# Pairing a minibinder with a strand of a Bacillaceae thioesterase

The edge of a β-strand offers a binder backbone hydrogen bonds, but water offers them too, so the neighbouring side chains have to make the exchange worthwhile. On this thioesterase from Bacillaceae, they must fit a mixed surface of aromatic, aliphatic and charged groups.

The target sequence is: MEIKVRINETDMLGHINHASYFTYMEEARLDFLRGLGMDVKDENFMIVLASATCDFIQQGYFGQSLEVQTTVKKIGTTSFTLGNDILEKESNELIAQGEVTVVYFDKENQKPTPLPAELKEQLQAHISPHNETKSS

The starting minibinder, of 70 residues, is: GYERVEVLVKYRPAPDGEPGALVIELTVTRTRDGRERTATLAPEIVRSARELFETERANQDAAFAALGAL

Folding the sequences together gives this model.
Amino acid sequence: MEIKVRINETDMLGHINHASYFTYMEEARLDFLRGLGMDVKDENFMIVLASATCDFIQQGYFGQSLEVQTTVKKIGTTSFTLGNDILEKESNELIAQGEVTVVYFDKENQKPTPLPAELKEQLQAHISPHNETKSS
Amino acid sequence: GYERVEVLVKYRPAPDGEPGALVIELTVTRTRDGRERTATLAPEIVRSARELFETERANQDAAFAALGAL
């Protein structure tokens, strides 16, 4: 997923704010799930953030284009973990590397609930080679 | 890398058994130059699934504001 860095996402020196990286990971997560066929606009559907980490490798700058690559790191019963590699698009250099764990919530009962079978199958098809060597 | 930030979100049932209410607690950990610093924000009560969804971005912003104090 491509992101064009905007001026309001940077500090006075043109460096991307740390918080902006977490927004980029959130946008990539939603885009990835939509690409799996999930209706992220369904009012009965809720995925909530349980944890997020970002390792800042190099500075990013206003005016850069970033490529956010999403992989599935782990699949639990009610949760899954995504990895996000954030690269500067023209140089292909790694700028930041994050991990997010999200929980599938039942909106009616407001508690974690098992991943739908279709979602779990789609996530399995996108597992990183380091976590799963066969996903067919 | 030169810095790492971790945001942890804990969810638990609200006190007094209010239906549909959850307590959210955020913990932010910053690691820089081999030093780890942590801040836990004051817990907040969210009273609906809609409210929980709507506060996720605000909770991330609050965590990063607290990060500036570390």

The binder's first strand pairs with the target's Ala50, Ala52, Cys54 and Phe56, while its helix lies across a patch that includes the target's Phe22, Glu26, Met46 and Leu49. Each variant is made from the best design so far, the parent, and compared with it. All structures and effects come from comparing computed models of the complex, and none is measured.

## 1. S48A and E56K

The binder is changed by S48A and E56K, and a large impairment of binding is predicted. Binder Ser48 has no stable contact, while Glu56 rests on target Leu49, close to the like charge of target Glu26. Lysine looks a natural remedy for that repulsion, yet the variant cannot be placed reliably on the target. The old contacts do not explain why, and the parent stays.

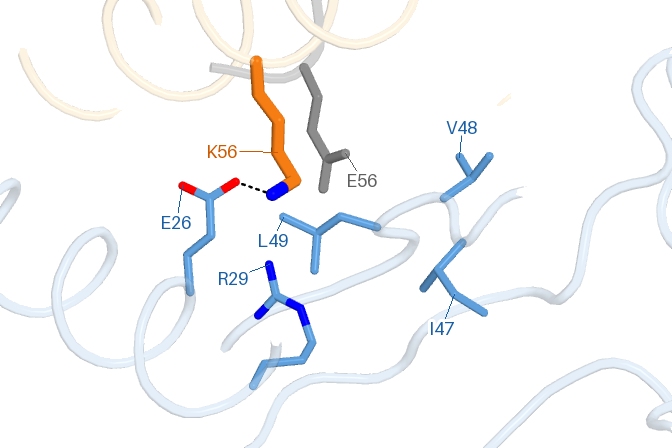
E56K near target Glu26, Arg29 and Leu49, with the old side chain gray, the new one orange and target residues blue. Dashes in these pictures mark polar contacts in a single prediction; some don't hold up in repeat predictions, and the text doesn't count them.

## 2. E3K and A21T

With E3K and A21T, the modelled affinity is much lower than the parent's. Binder Lys3 keeps the glutamate's packing on target His18 and Phe56 and its backbone pairing, while Thr21 loses alanine's faint touch on target Gln110. Contacts elsewhere shuffle, with binder Phe64 leaving target His18, but nothing clearly accounts for so large a drop. Neither substitution is kept.

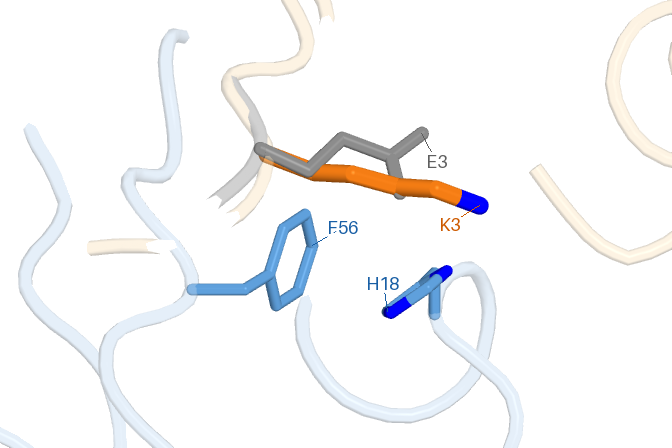
E3K beside target His18 and Phe56.

## 3. E3F, L8V and S48D

Together, E3F, L8V and S48D are predicted to reduce affinity sharply. In the parent, Glu3 lies against target His18 and Phe56, Leu8 covers target Ser51, and Ser48 makes no lasting contact. The variant has no trustworthy bound structure, so we cannot tell whether the ring, the shorter branch or the new charge is responsible. All are dropped.

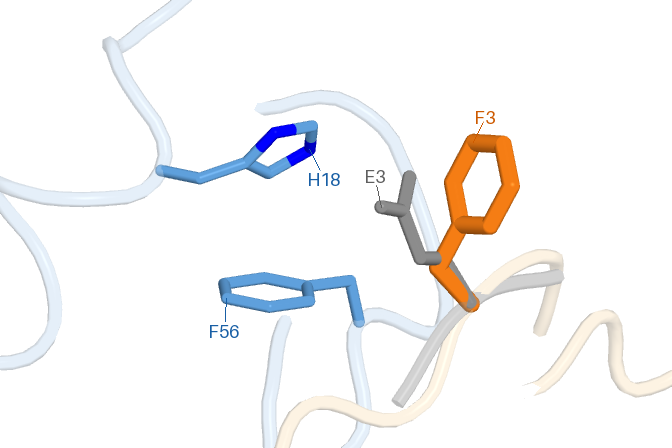
E3F with target His18 and Phe56.

## 4. Y2F and F64Y

For Y2F with F64Y, the computed change in binding is a decrease, and the parent stands. One ring loses a hydroxyl and the other gains one. Binder Phe2 still packs along target Phe56 to Gln59 but cannot hydrogen-bond to Gln59. Binder Tyr64 retains only target Ala19, whereas phenylalanine also reached His18 and Phe22, and binder Ala49 leaves target Met46. Any of these losses could contribute.

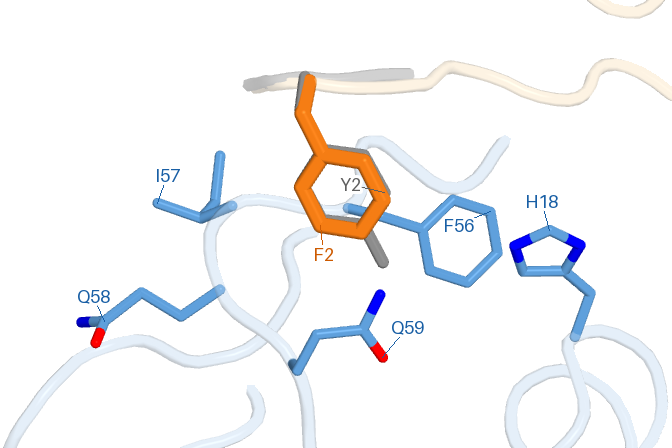
Y2F among target His18 and Phe56 to Gln59.

## 5. Y2M, R57K and F64M

Introducing Y2M, R57K and F64M severely impairs predicted binding. Flexible methionines replace the rings that pack on the target's Phe56 and Phe22 regions, and lysine replaces the arginine paired with target Glu26. Losing flat, rigid surfaces may be costly, but no dependable complex emerges to test that idea. The parent is retained.

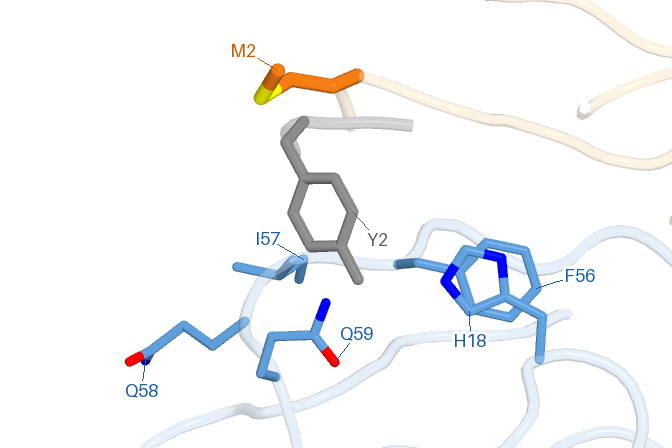
Y2M near target His18 and Phe56 to Gln59.

## 6. L8R

The L8R variant seems, in the models, to have lower affinity than the parent. Binder Leu8 packs on target Ser51, whereas arginine only grazes Ala50 and Ser51. A compact nonpolar side chain probably covers this part of the strand better than a long charged one that prefers water. Leucine stays.

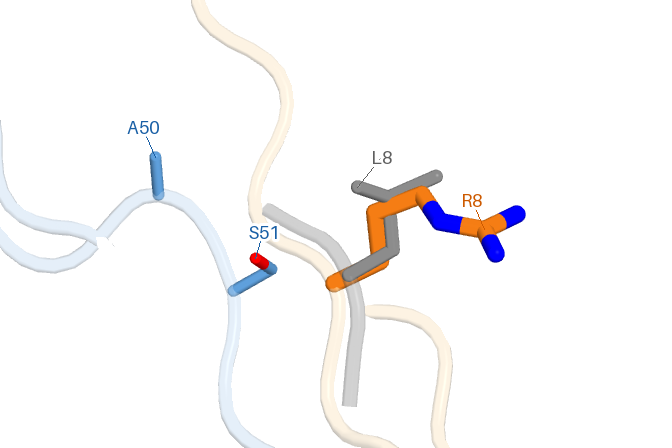
L8R across from target Ala50 and Ser51.

## 7. E3L, Q60R and F64L

The combination of E3L, Q60R and F64L is expected to weaken the complex greatly, and is set aside. The parent's Glu3 and Phe64 both touch target His18, and its Gln60 just reaches target Phe22 and Leu49. The leucines remove a charge and a ring from around that histidine, but with no credible docking arrangement the three effects cannot be separated.

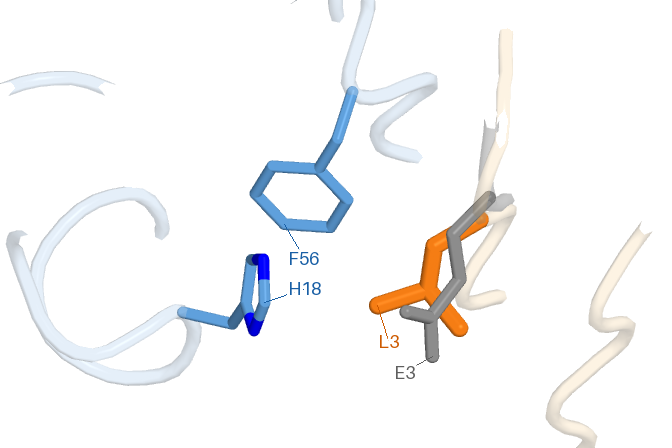
E3L next to target His18 and Phe56.

## 8. E3F

For E3F alone, the prediction is a large decrease in binding. One might expect a ring to stack with target His18 and Phe56, where glutamate packs, but the binder no longer settles into a convincing position. On this parent, then, E3F is enough to produce the kind of loss seen in variant 3, though the contacts give no mechanism. Glu3 remains.

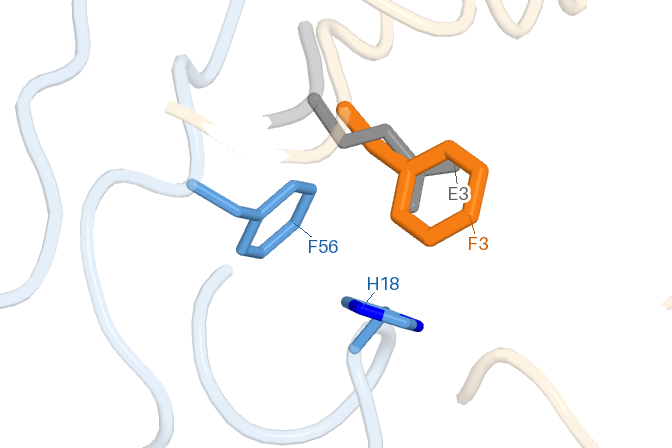
E3F alongside target His18 and Phe56.

## 9. A49E and Q60R

The binder takes A49E and Q60R, and enhanced binding is predicted. Binder Glu49 keeps alanine's contact with target Met46 and turns simple packing on target Lys107 into a salt bridge. Arg60 packs on target Phe22, which glutamine hardly reached, and hydrogen-bonds to target Thr23. Both side chains offer a nonpolar stem with a charged tip, which plausibly suits this mixed surface, and either may supply the gain. This variant becomes the parent.

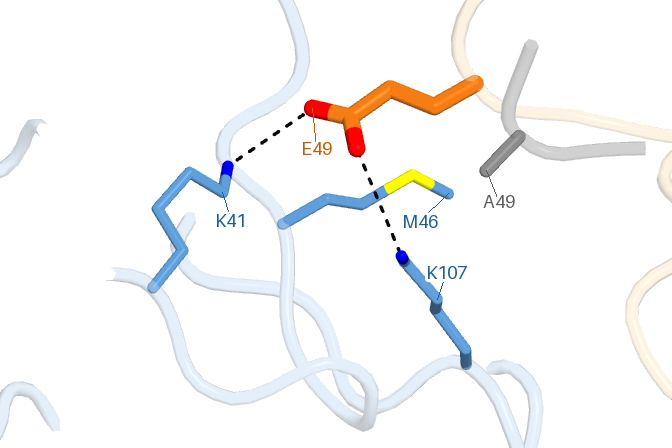
A49E near target Lys41, Met46 and Lys107, with the old binder laid onto the new pose.

## 10. Y2D, E56Q and R57W

With Y2D, E56Q and R57W, computed affinity falls far below the parent's. Binder Asp2 merely brushes target Phe56, giving up tyrosine's packing, its backbone pairing and its hydrogen bonds to target His18 and Gln59. Gln56 removes the repulsion with target Glu26 but loosens from Leu49. Trp57 adds packing on target Thr23 and Glu26, while binder Arg60 loses its bond to Thr23. The losses apparently outweigh the gains, and nothing is carried forward.

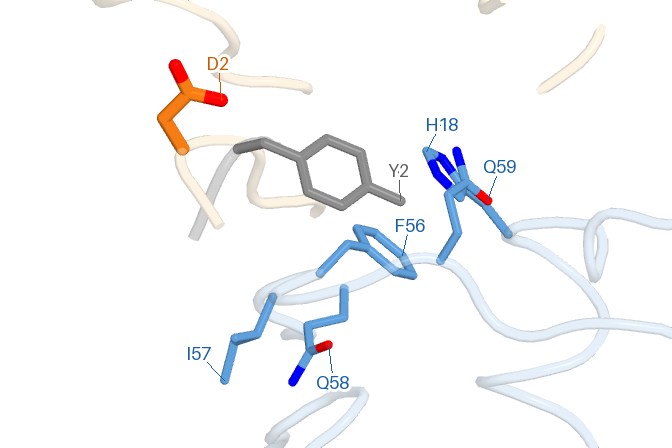
Y2D by target His18 and Phe56 to Gln59.

## 11. G20R

G20R is modelled as an affinity-enhancing substitution. Glycine in this binder loop scarcely touches target Lys107 and Gln110. Arginine packs on Lys107 and hydrogen-bonds to target Asn44 and the backbone of target Glu43, so its reach and hydrogen-bond donors probably explain the gain. Farther away, binder Arg4 loses a salt bridge to target Asp55 as the Gly1 backbone picks up a hydrogen bond there. Arg20 joins the parent.

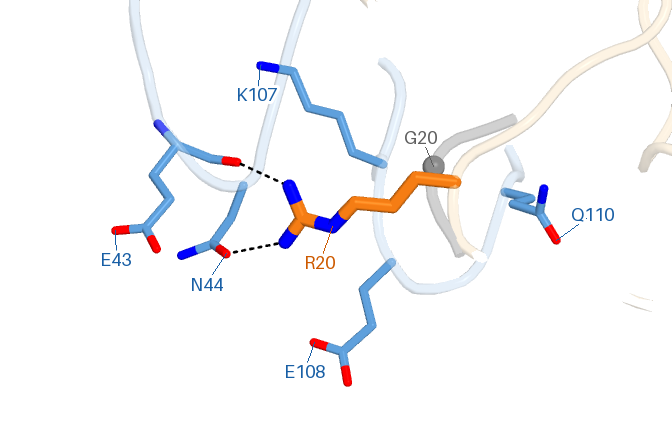
G20R among target Glu43, Asn44, Lys107, Glu108 and Gln110.

## 12. F53Y, E56R and A69L

For F53Y, E56R and A69L together, predicted binding increases. Binder Tyr53 packs on target Glu26 as phenylalanine did. Arg56 replaces repulsion with a salt bridge to Glu26 and keeps the contact with target Leu49, though it sits near the positive target Arg29. Leu69 reaches target His18, which alanine did not, while binder Tyr2 lets go of it.

The charge reversal is an attractive explanation, but it is not isolated, and lysine here accompanied a large loss in variant 1. All three substitutions pass into the parent.

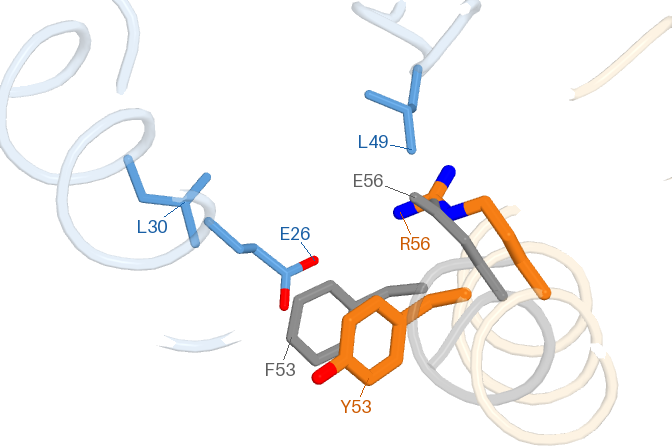
E56R and F53Y around target Glu26, Leu30 and Leu49.

## 13. Y2H, E3F and Y53E

Changing the binder by Y2H, E3F and Y53E has essentially no net effect on predicted binding, so the parent stays. Binder His2 loses tyrosine's hold on target Phe56 to Gln59, and Glu53 leaves target Glu26. Phe3 keeps the packing and backbone pairing of glutamate, without its hydrogen bond to target His18. The contrast with variant 8 is striking. Perhaps the contacts acquired since then hold the binder in place, or the accompanying substitutions compensate.

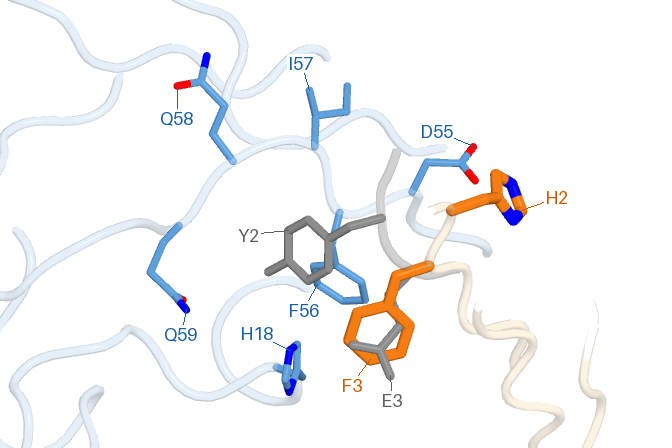
E3F and Y2H near target His18 and Asp55 to Gln59.

## 14. Y2R and R56P

The variant bearing Y2R and R56P appears to have lower computed affinity than the parent, and is not kept. Binder Arg2 only skims target Phe56, and Pro56 gives up both the salt bridge to target Glu26 and the packing on Leu49. Proline may also distort the helix, since it lacks a backbone NH. Some binder loop contacts with target Glu43 and Gln110 go too, so the cost may be spread widely.

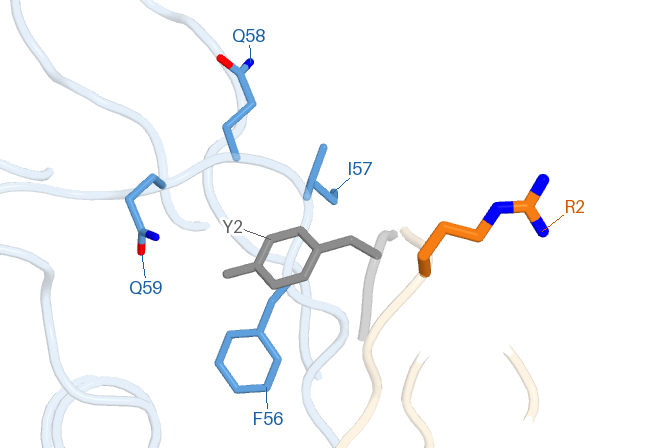
Y2R beside target Phe56 to Gln59.

## 15. Y2F and L22I

Y2F with L22I is predicted to be about neutral for affinity, leaving the parent in place. Binder Phe2 retains the backbone pairing and the packing on target Phe56 to Gln58, but no bond to Gln59. Ile22 covers target Phe105 and Gln110 as leucine does. The tyrosine hydroxyl looks dispensable here, which casts suspicion on F64Y in variant 4, although the parents differ.

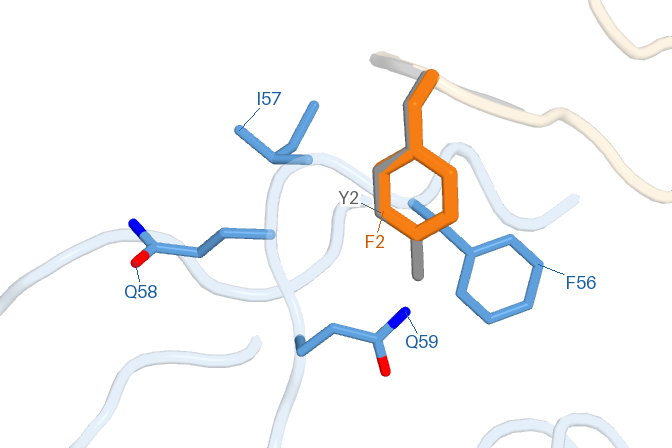
Y2F against target Phe56 to Gln59.

## 16. R60K and L69I

For R60K and L69I, the models show little change in binding, and neither is adopted. In this parent Arg60 has only glancing contact with target Ala19, Phe22 and Thr23, so there is probably little to lose when lysine disengages. Binder Ile69 preserves the packing on target His18, suggesting that either branched shape serves.

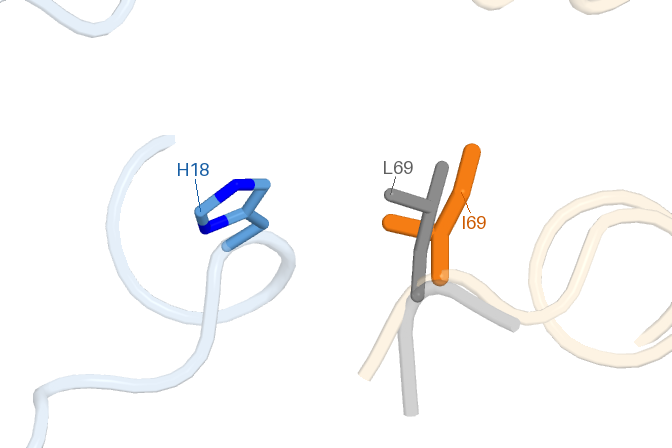
L69I next to target His18.

## 17. R57Y

The binder is changed by R57Y, with no appreciable effect on expected binding. Arg57 is by now only lightly in touch with target Thr23 and Glu26. Tyrosine packs on both and hydrogen-bonds to Glu26, and binder Arg60 regains its bond to Thr23. The added contacts bring no evident benefit, possibly because they cost a positive charge near the acid. The parent keeps arginine.

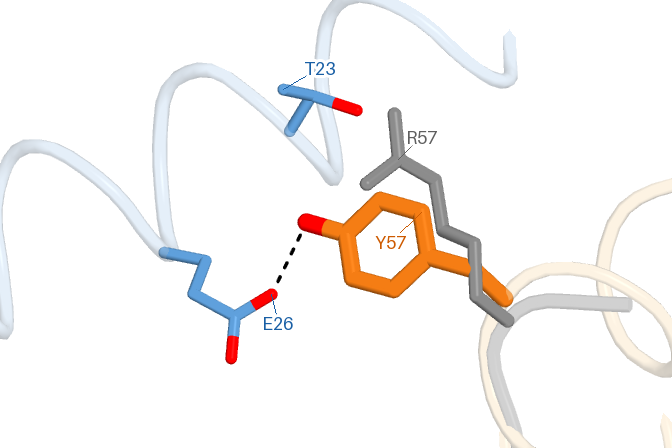
R57Y with target Thr23 and Glu26.

## 18. E3L, Y53E and R56L

With E3L, Y53E and R56L, modelled affinity is about the same as the parent's, and the parent stays. Binder Leu3 packs on target His18 and Phe56 but loses the hydrogen bond to His18. Glu53 and Leu56 make no stable contact, so the salt bridge to target Glu26 disappears, and binder Leu69 leaves His18. New contacts from binder Tyr2, Val9 and Leu52, to target His18, Leu49 and Val48 respectively, may compensate. The Arg56 salt bridge is evidently not indispensable in these models.

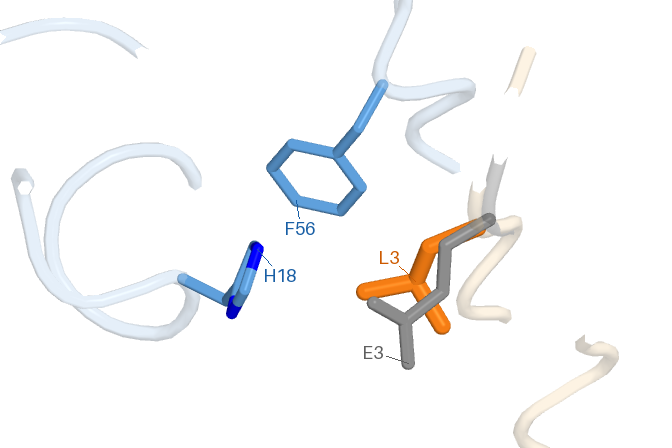
E3L close to target His18 and Phe56.

## The resulting design and the target's preferences

The best design is variant 12, which carries G20R, A49E, F53Y, E56R, Q60R and A69L. It is predicted to bind far better than the starting binder, with a confidently modelled interface.

Its sequence is: GYERVEVLVKYRPAPDGEPRALVIELTVTRTRDGRERTATLAPEIVRSERELYETRRANRDAAFAALGLL

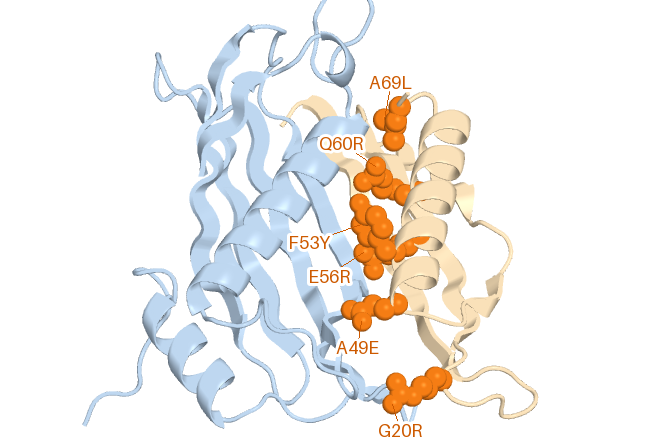
The final complex, with the target pale blue, the binder pale orange and side chains that differ from the start as orange spheres.

The predictions favor a binder whose first strand pairs with the target from Ala50 to Phe56, with Val5 and Val7 covering target Phe22 and Tyr11 on target Val48 and Leu49. None of those three was varied. Tyrosine or phenylalanine at binder position 2 preserves the packing around target Phe56, although a histidine variant is tolerated without it. Glutamate is the safest choice at position 3, where nonpolar replacements pass only in the improved background.

Around that strand, the models favor long charged side chains that reach polar partners. Binder Arg20, directed at target Glu43, Asn44 and Glu108, has the clearest support because it was tested alone. Glu49 facing target Lys107 and Arg56 facing target Glu26 each belong to a favorable combination, as do Tyr53 and Arg60, whose individual value is uncertain. Leucine or isoleucine suits binder positions 22 and 69, against target Phe105 and His18 respectively.

The predictions argue against arginine at binder position 8. More tentatively, since these came with other substitutions, they disfavor a charge at position 2, proline at 56, and replacing the Phe64 that lies on target Ala19 and Phe22.